# Side-chain swaps in a minibinder against a Cytophagales methyltransferase

The target was methylated-DNA--protein-cysteine methyltransferase from Cytophagales, possibly a single domain of it.

Target sequence: MYELLYNSPIGLLLVKGSQAGIRSVQFQTDHSYHLAQDQQLPDCMLEAVEQLTDYFCHQRNSFDLPLDLSGTPFQQTVWKALLNIPPGQTLSYGQLAERIGAPGSARAVGMANAQNPCLILLPCHRVIGSNGVLTGYAGGLLRKQWLLQHEQQVLQLCLF

Starting binder: SRKERREILLDYLKNGGDFKEYQAEHLKENFASYLKRAKKKGASDEQIAKATKIFVKMLLFIKQ

Co-folded model of the target and the binder:
């Protein structure tokens, strides 16, 4: 297991991965957290740093990274379906449930979405309430709103 | 190049993973490129002003 800290515009991210791919991206609230020194990072983690930097610098709204996800088959189905929500678009929890072939499972989808191991890379921030209300995000609702607005700004800048 | 960029990013990781200056410089370069393309495609003064407000807000947010 390899780790790195990425200081993003919306907070410190702890990125964990292996040779197989990125395993987690979570906001780190413990600022006393220390990494082991002299890690030789796998290529996918260096690629993650490059793509996160491009995302926050308005050059990218989608990620092309190998992910090494651990979860129930239902959780993994939900998380992989998030990748099909285009930047600048949103789905309701019910709409996402329909896309995975589980209509009526909005609550279970919401629970799986809340347990997203790879914030930002798996765009759970693009799933909202059916009336457009932001209802939850593992990184907090202010960060969810920021990510949605950020992706709209990138689309505006990409018009030229 | 990608190779040069990886060397820069590895240096930042080695120094504690603080990418604020890198992110700010990269954002400035990307915005300069954006302005060239927008002017070439005939963007209005209002469109450029809106884009500049977005850029400034993001730059200030990175430097927090």
């Amino acid at each position: 297991m390899y780790e790195l800290l990425y200081n993003s515009p919306i907070g410190l991210l702890l990125v964990k991965g292996s040779q197989a791919g990125i395993r987690s991206v979570q906001f780190q609230t413990d600022h006393s957290y220390h990494l082991a020194q002299d890690q030789q990072l796998p290529d996918c983690m260096l690629e993650a740093v490059e793509q996160l930097t491009d995302y926050f610098c308005h050059q990218r709204n989608s990620f092309d990274l190998p992910l090494d996800l651990s979860g129930t088959p239902f959780q993994q189905t939900v998380w992989k379906a998030l990748l099909n929500i285009p930047p600048g678009q949103t789905l309701s929890y019910g709409q996402l449930a329909e896309r995975i072939g589980a209509p009526g499972s909005a609550r279970a989808v919401g629970m799986a979405n809340a347990q997203n191991p790879c914030l930002i890379l798996l765009p759970c921030h693009r799933v909202i309430g059916s009336n457009g209300v932001l209802t939850g995000y593992a990184g907090g609702l202010l960060r969810k709103q920021w990510l949605l607005q950020h992706e709209q700004q990138v689309l505006q800048l990409c018009l030229f | 190049s990608r190779k040069e960029r990886r060397e820069i990013l590895l240096d930042y990781l080695k120094n504690g993973g603080d990418f604020k200056e890198y992110q700010a410089e990269h954002l400035k370069e990307n915005f300069a490129s954006y302005l060239k393309r927008a002017k070439k495609k005939g963007a209005s003064d209002e469109q450029i002003a809106k884009a500049t407000k977005i850029f400034v807000k993001m730059l200030l947010f990175i430097k927090q």

All structures and effects on binding were computational predictions, and none was measured.

## 1. Arg6→Tyr/Phe61→Tyr

Binder Arg6 lay in helix 1 and Phe61 in helix 3, with unknown contacts because the starting design could not be docked reliably. The pair was a predicted loser for binding the target. The mutant, with one charge fewer and a hydroxyl added to the ring at 61, also lacked a dependable placement.

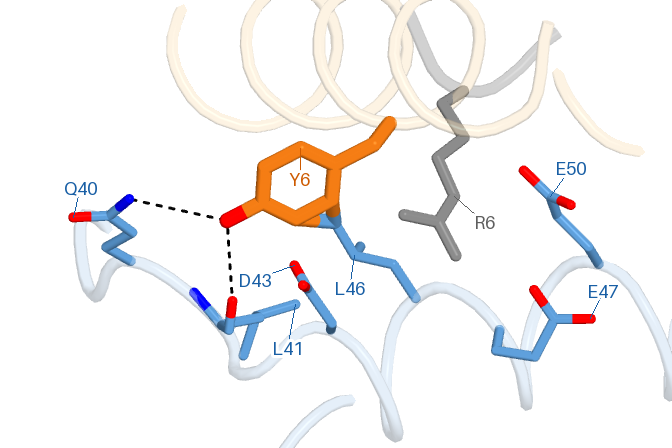
Arg6→Tyr near target Asp43, Leu46, Glu47 and Glu50, with the old side chain gray, the new one orange and target residues blue. In every panel, a dashed line is a polar contact in that particular model; the text counts only contacts that most of the models share.

## 2. Arg6→Glu/Leu10→Met

Both swaps fell in helix 1, where neither old residue had assignable contacts. They compromised predicted affinity. The mutant's position remained uncertain, so neither the charge reversal nor the more flexible methionine could be blamed.

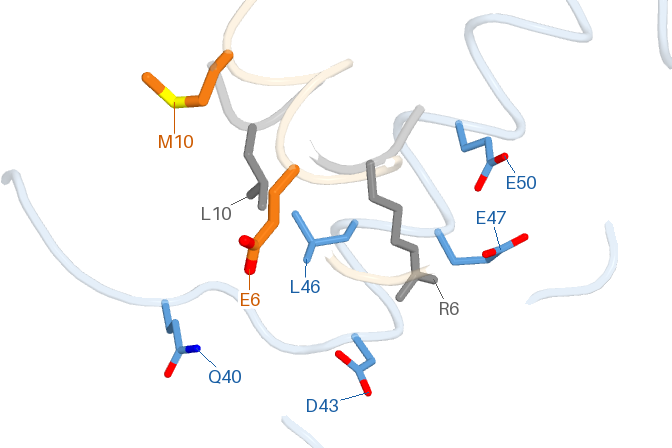
Arg6→Glu/Leu10→Met near target Asp43, Leu46, Glu47 and Glu50.

## 3. Arg6→Glu/Tyr34→Lys

The same charge reversal accompanied replacement of a helix 2 aromatic, whose partners were also unknown. The modelled bond with the target was weaker than in the running best. No reliable contacts emerged. Every mutant lacking Arg6 had fared worse, hinting at a role for it, but each carried a second swap.

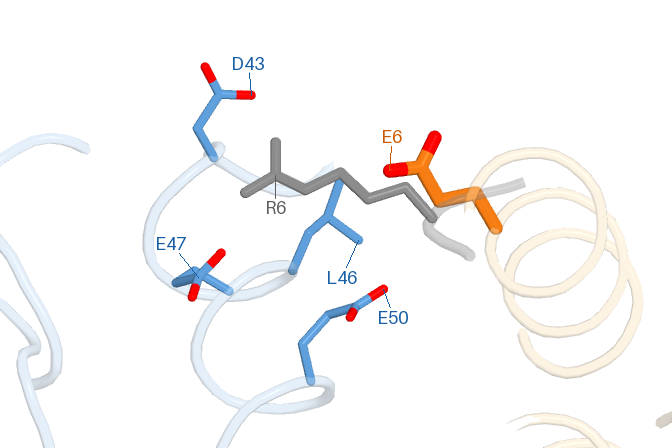
Arg6→Glu near target Asp43, Leu46, Glu47 and Glu50.

## 4. Phe19→Lys/Met58→Gln

Two hydrophobic residues without established partners, in helices 2 and 3, became polar. With these swaps, the binder was expected to grip more loosely than the running best. Lost nonpolar surface was a possible cause, though no trustworthy complex was available to support it.

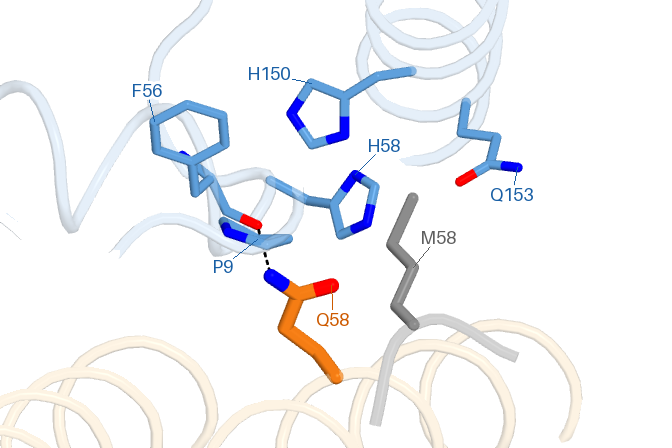
Met58→Gln near target Pro9, Phe56, His58, His150 and Gln153.

## 5. Phe19→Asp/His26→Arg

These swaps placed opposite charges in helix 2, at positions with no known contacts. The combination ranked as a loser for predicted binding. Docking stayed ambiguous, leaving the decline unexplained.

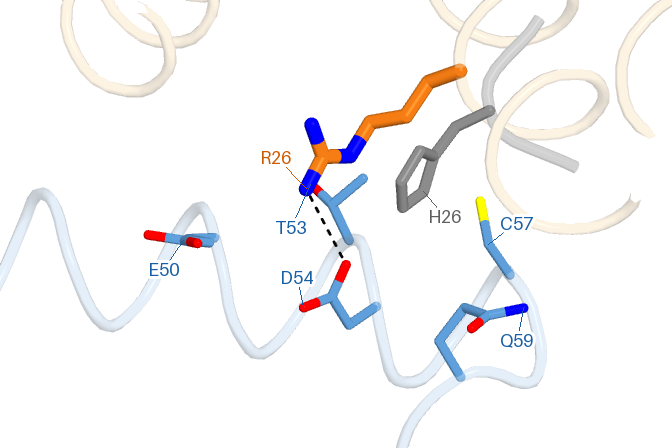
His26→Arg near target Glu50, Thr53, Asp54, Cys57 and Gln59.

## 6. Arg2→Asp/Leu13→Ser

Helix 1 had a charge reversed and a leucine shortened, again where the old contacts were undefined. The swaps left predicted affinity about unchanged and were not retained. In the mutant, Ser13 rested against target Tyr6 and hydrogen-bonded through the backbone to target Asn7, while Asp2 lay close to target Glu50. Repulsion between the two acids may have offset any benefit.

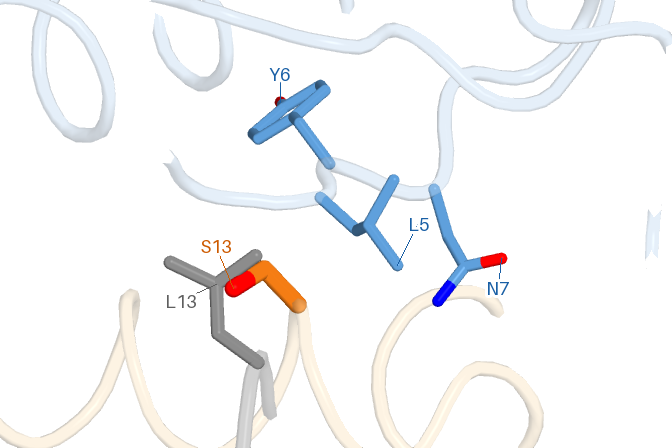
Leu13→Ser near target Leu5, Tyr6 and Asn7, with the old binder superposed on the new pose.

## 7. Ala43→Asp/Gln47→Glu

Acids replaced binder Ala43, in a loop, and Gln47, in helix 3, neither of which had identifiable partners. In this mutant, the computed association was weaker than in the running best. No credible binding mode appeared to show why the added negative charge was unfavorable.

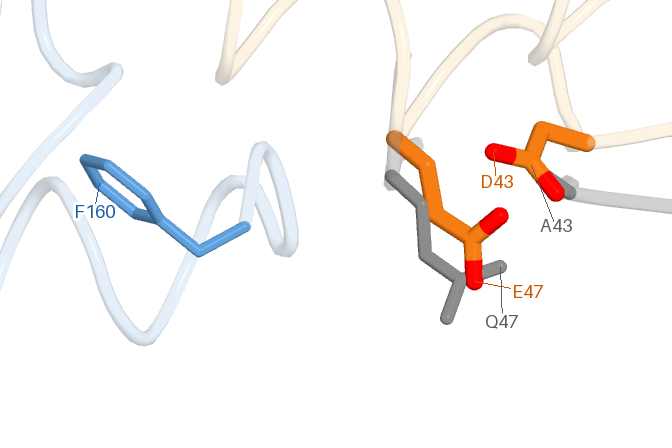
Ala43→Asp/Gln47→Glu near target Phe160.

## 8. Leu10→Ala/Arg37→Phe

Leu10 in helix 1 was trimmed and Arg37 in helix 2 became aromatic; what either had touched was unknown. Once both swaps were made, the predicted grip loosened. The structure was too uncertain to supply a reason, and the starting design remained the running best.

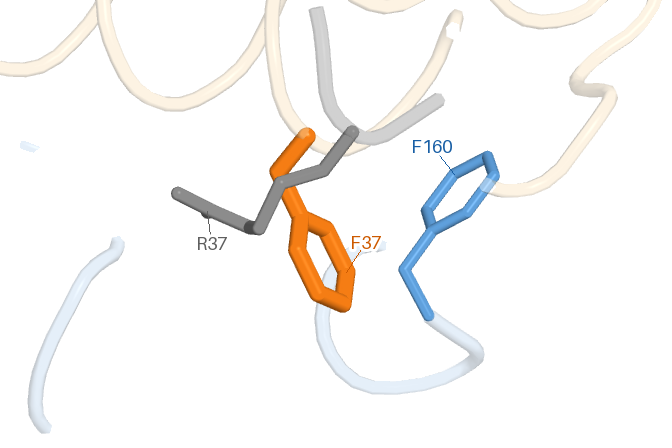
Arg37→Phe near target Phe160, with the old binder superposed on the new pose.

## 9. Gly16→Leu/Phe19→Gln

Both positions lay early in helix 2 and had no assigned contacts. The pair was a predicted winner by a large margin and became the running best.

The binder now adopted a well-defined position. Leu16 packed against target Asn7 and Leu12 and made a backbone hydrogen bond to Asn7. Gln19 also lay against target Asn7 and hydrogen-bonded to the backbone of that residue and of Leu5. Leucine probably supplied packing surface that glycine lacked, while glutamine's neutral amide, both donor and acceptor, suited the target's strand backbone. This fitted the poorer showing of Lys and Asp at 19, although neither had been tested with Leu16, and the credit could not be divided.

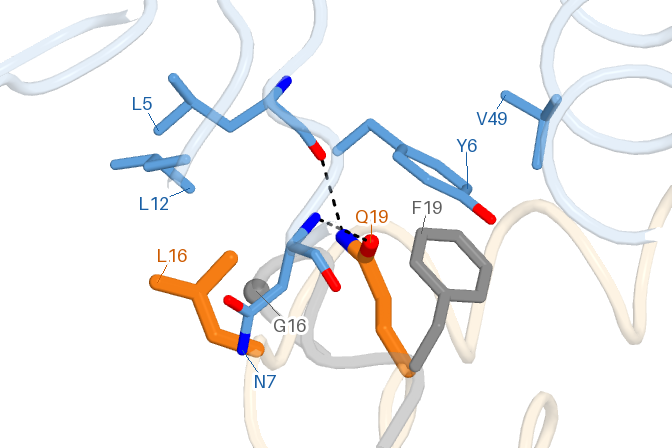
Gly16→Leu/Phe19→Gln near target Leu5, Tyr6, Asn7, Leu12 and Val49.

## 10. Asn30→Lys/Lys41→Glu

In helix 2, Asn30 had hydrogen-bonded to the backbone of target Cys57 and leaned on target Gln59, while Lys41 had packed against target Phe160. The swaps severely compromised predicted affinity, and the defined placement was lost. Lysine may have been too long to reproduce the asparagine's hydrogen bond, and glutamate offered less aliphatic surface to the phenyl ring. Either could have been responsible.

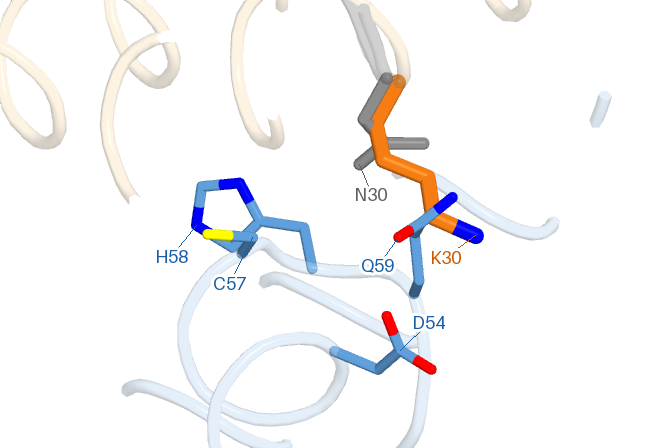
Asn30→Lys near target Asp54, Cys57, His58 and Gln59, with the mutant superposed on the earlier pose.

## 11. Ala51→Gln/Phe61→Tyr

In helix 3, Ala51 had only grazed target Leu157, whereas Phe61 had nestled against target Pro9, Ile10 and Trp146. The modelled bond was far weaker than in the running best, and the mutant no longer docked convincingly. A hydroxyl probably suited that nonpolar patch poorly, consistent with mutant 1, though crowding by Gln51 could not be excluded.

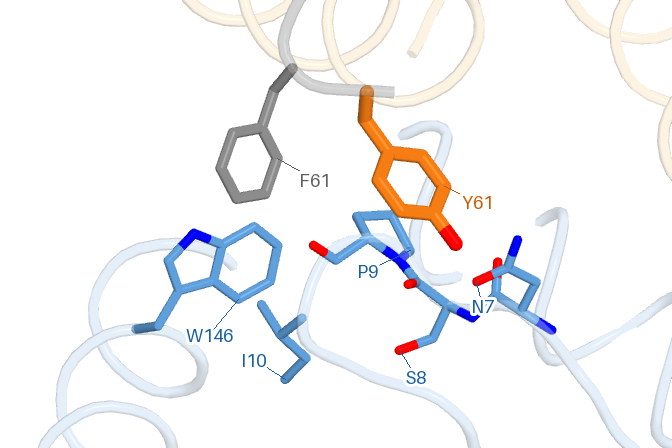
Phe61→Tyr near target Pro9, Ile10 and Trp146, with the mutant superposed on the earlier pose.

## 12. Gln19→Tyr/Ala38→Val

Gln19 had hydrogen-bonded to the backbone of target Leu5 and Asn7, and Ala38, farther along helix 2, had touched target Phe160. With both replaced, the binder was expected to hold the target much more loosely. No dependable complex remained. Tyrosine, like the original phenylalanine, presumably could not mimic the amide, while branched valine may have crowded the target's ring.

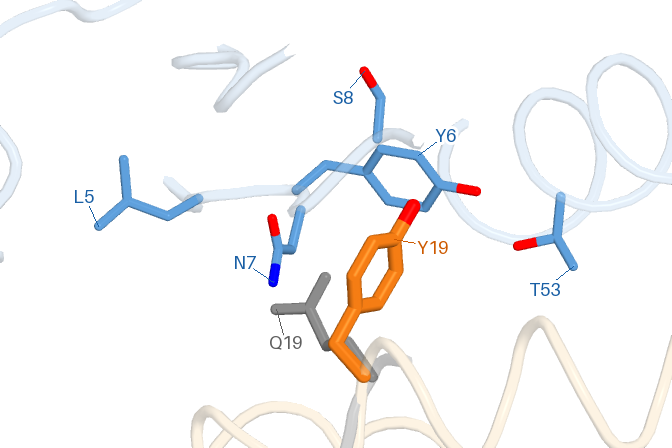
Gln19→Tyr near target Leu5, Tyr6, Asn7 and Ser8, with the mutant superposed on the earlier pose.

## 13. Lys41→Met/Gln47→Leu

Lys41 in helix 2 and Gln47 in helix 3 had both packed against target Phe160. The pair was a heavy loser for predicted binding, and the docking became unreliable. Greater hydrophobicity beside the ring was evidently not enough. Because Phe160 ended the target sequence, the lysine's charge may have complemented the terminal carboxylate, which would also fit mutant 10, but no such salt bridge had been seen.

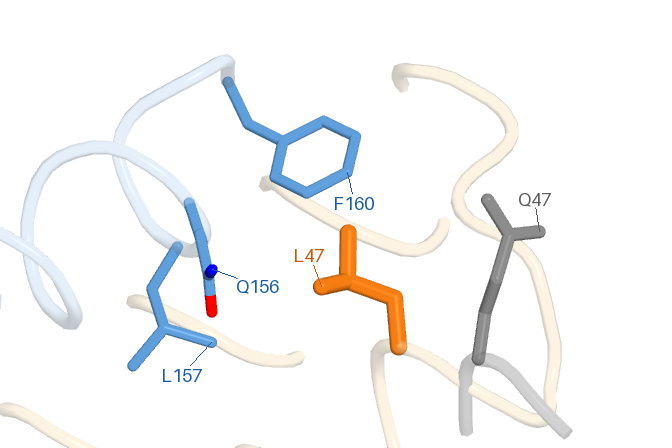
Gln47→Leu near target Gln156, Leu157 and Phe160.

## 14. Gln23→Met/His26→Arg

In helix 2, Gln23 had hydrogen-bonded to target Tyr6 and the backbone of Asn7. His26 had packed against target Thr53 and Cys57 and hydrogen-bonded to Asp54 and Gln59. The swaps boosted predicted affinity and were carried forward.

Met23 settled against target Tyr6, Pro9, Phe56 and Cys57. Arg26 kept the contact with target Thr53 and formed salt bridges with Glu50 and Asp54. Elsewhere, binder Arg5 traded its salt bridge with target Glu50 for simple packing, binder Ile62 reached target Pro9, and binder Leu13 left target Leu4. Nonpolar burial and charge pairing plausibly outweighed the lost hydrogen bonds. Arg26 had also appeared in the poorer mutant 5, so any benefit from it seemed to depend on context.

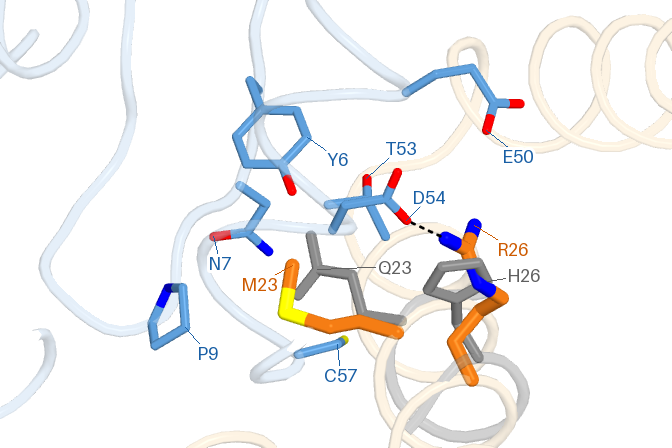
Gln23→Met/His26→Arg near target Tyr6, Pro9, Glu50, Thr53, Asp54 and Cys57.

## 15. Lys14→Pro/Phe61→Leu

Lys14, in a binder loop, had made no consistent contact, and Phe61 in helix 3 had packed against target Pro9, Ile10 and Trp146. In this mutant, the computed bond was stronger, making it the running best.

Pro14 likewise had no steady partner, and Leu61 retained target Pro9 and Trp146 but lost Ile10. Binder Ile54 gained target His58, while binder Met23 and Met58 lost target Phe56. These contacts did not readily explain the gain. Proline may have stiffened the loop, or the smaller leucine may have let helix 3 seat better.

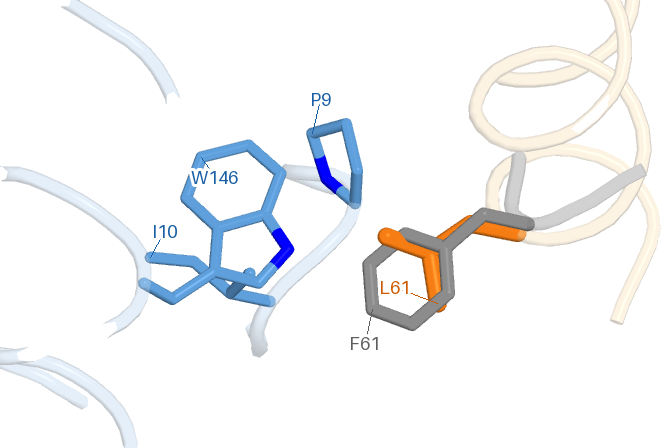
Phe61→Leu near target Pro9, Ile10 and Trp146.

## 16. Tyr34→Phe/Ile54→Val

Tyr34 in helix 2 had rested on target Leu157 and Phe160, and Ile54 in helix 3 on target His58, Gln153 and Leu157. After the swaps, the binder was predicted to grip about as tightly as the running best, which was kept. Phe34 preserved both contacts, suggesting that the hydroxyl was dispensable. Val54 reached only target Gln153, a loss perhaps balanced by a new hydrogen bond from binder Lys41 to the backbone of target Leu159.

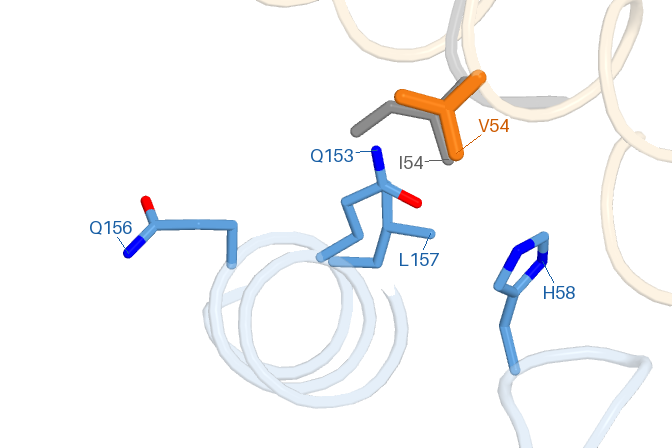
Ile54→Val near target His58, Gln153, Gln156 and Leu157.

## What the predictions favored

The best design overall was mutant 15, carrying Lys14→Pro/Gly16→Leu/Phe19→Gln/Gln23→Met/His26→Arg/Phe61→Leu. It had a confidently modelled interface and was predicted to bind far better than the starting design.

Final binder: SRKERREILLDYLPNLGDQKEYMAERLKENFASYLKRAKKKGASDEQIAKATKIFVKMLLLIKQ

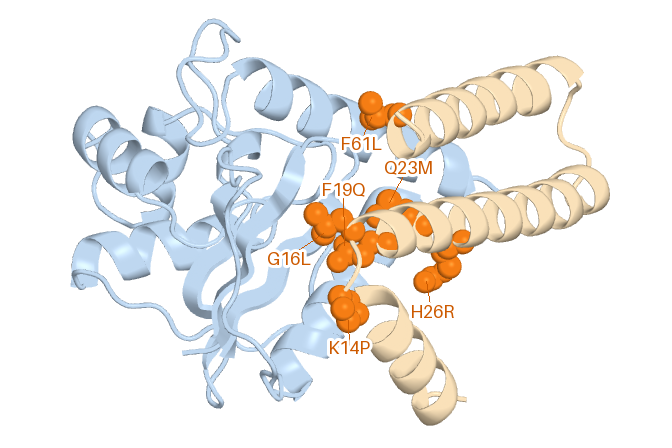
The final complex, with the target pale blue, the binder pale orange and side chains differing from the start as orange spheres.

With every swap tested in a pair, preferences at single positions remained inferences. The predictions favored neutral amides facing the target's backbone, with binder Gln19 at Leu5 and Asn7, and binder Asn30 at Cys57. They favored positive charge opposite the target's acidic helix, where binder Arg6 paired with Asp43 and Glu47, and binder Arg26 with Asp54.

Nonpolar side chains suited the intervening surfaces. Binder Leu9, Leu10 and Leu13 covered the patch around target Leu46 and Val49, binder Leu16 met target Leu12, and binder Met23 met target Tyr6 and Pro9. Binder Met58 and Leu61 covered target Pro9 and Trp146, and binder Ile54 and Phe55 covered target His58 and Leu157. Target Phe160 was surrounded by an aromatic ring at binder position 34, together with Arg37, Ala38, Lys41, Ala43 and Gln47.

The predictions argued against replacing binder Arg6 or Asn30, placing a charged or aromatic residue at 19, or introducing tyrosine at 61. Around target Phe160, mutants with added acids or greater hydrophobicity in place of the binder's lysine, arginine, glutamine or alanines all fared worse.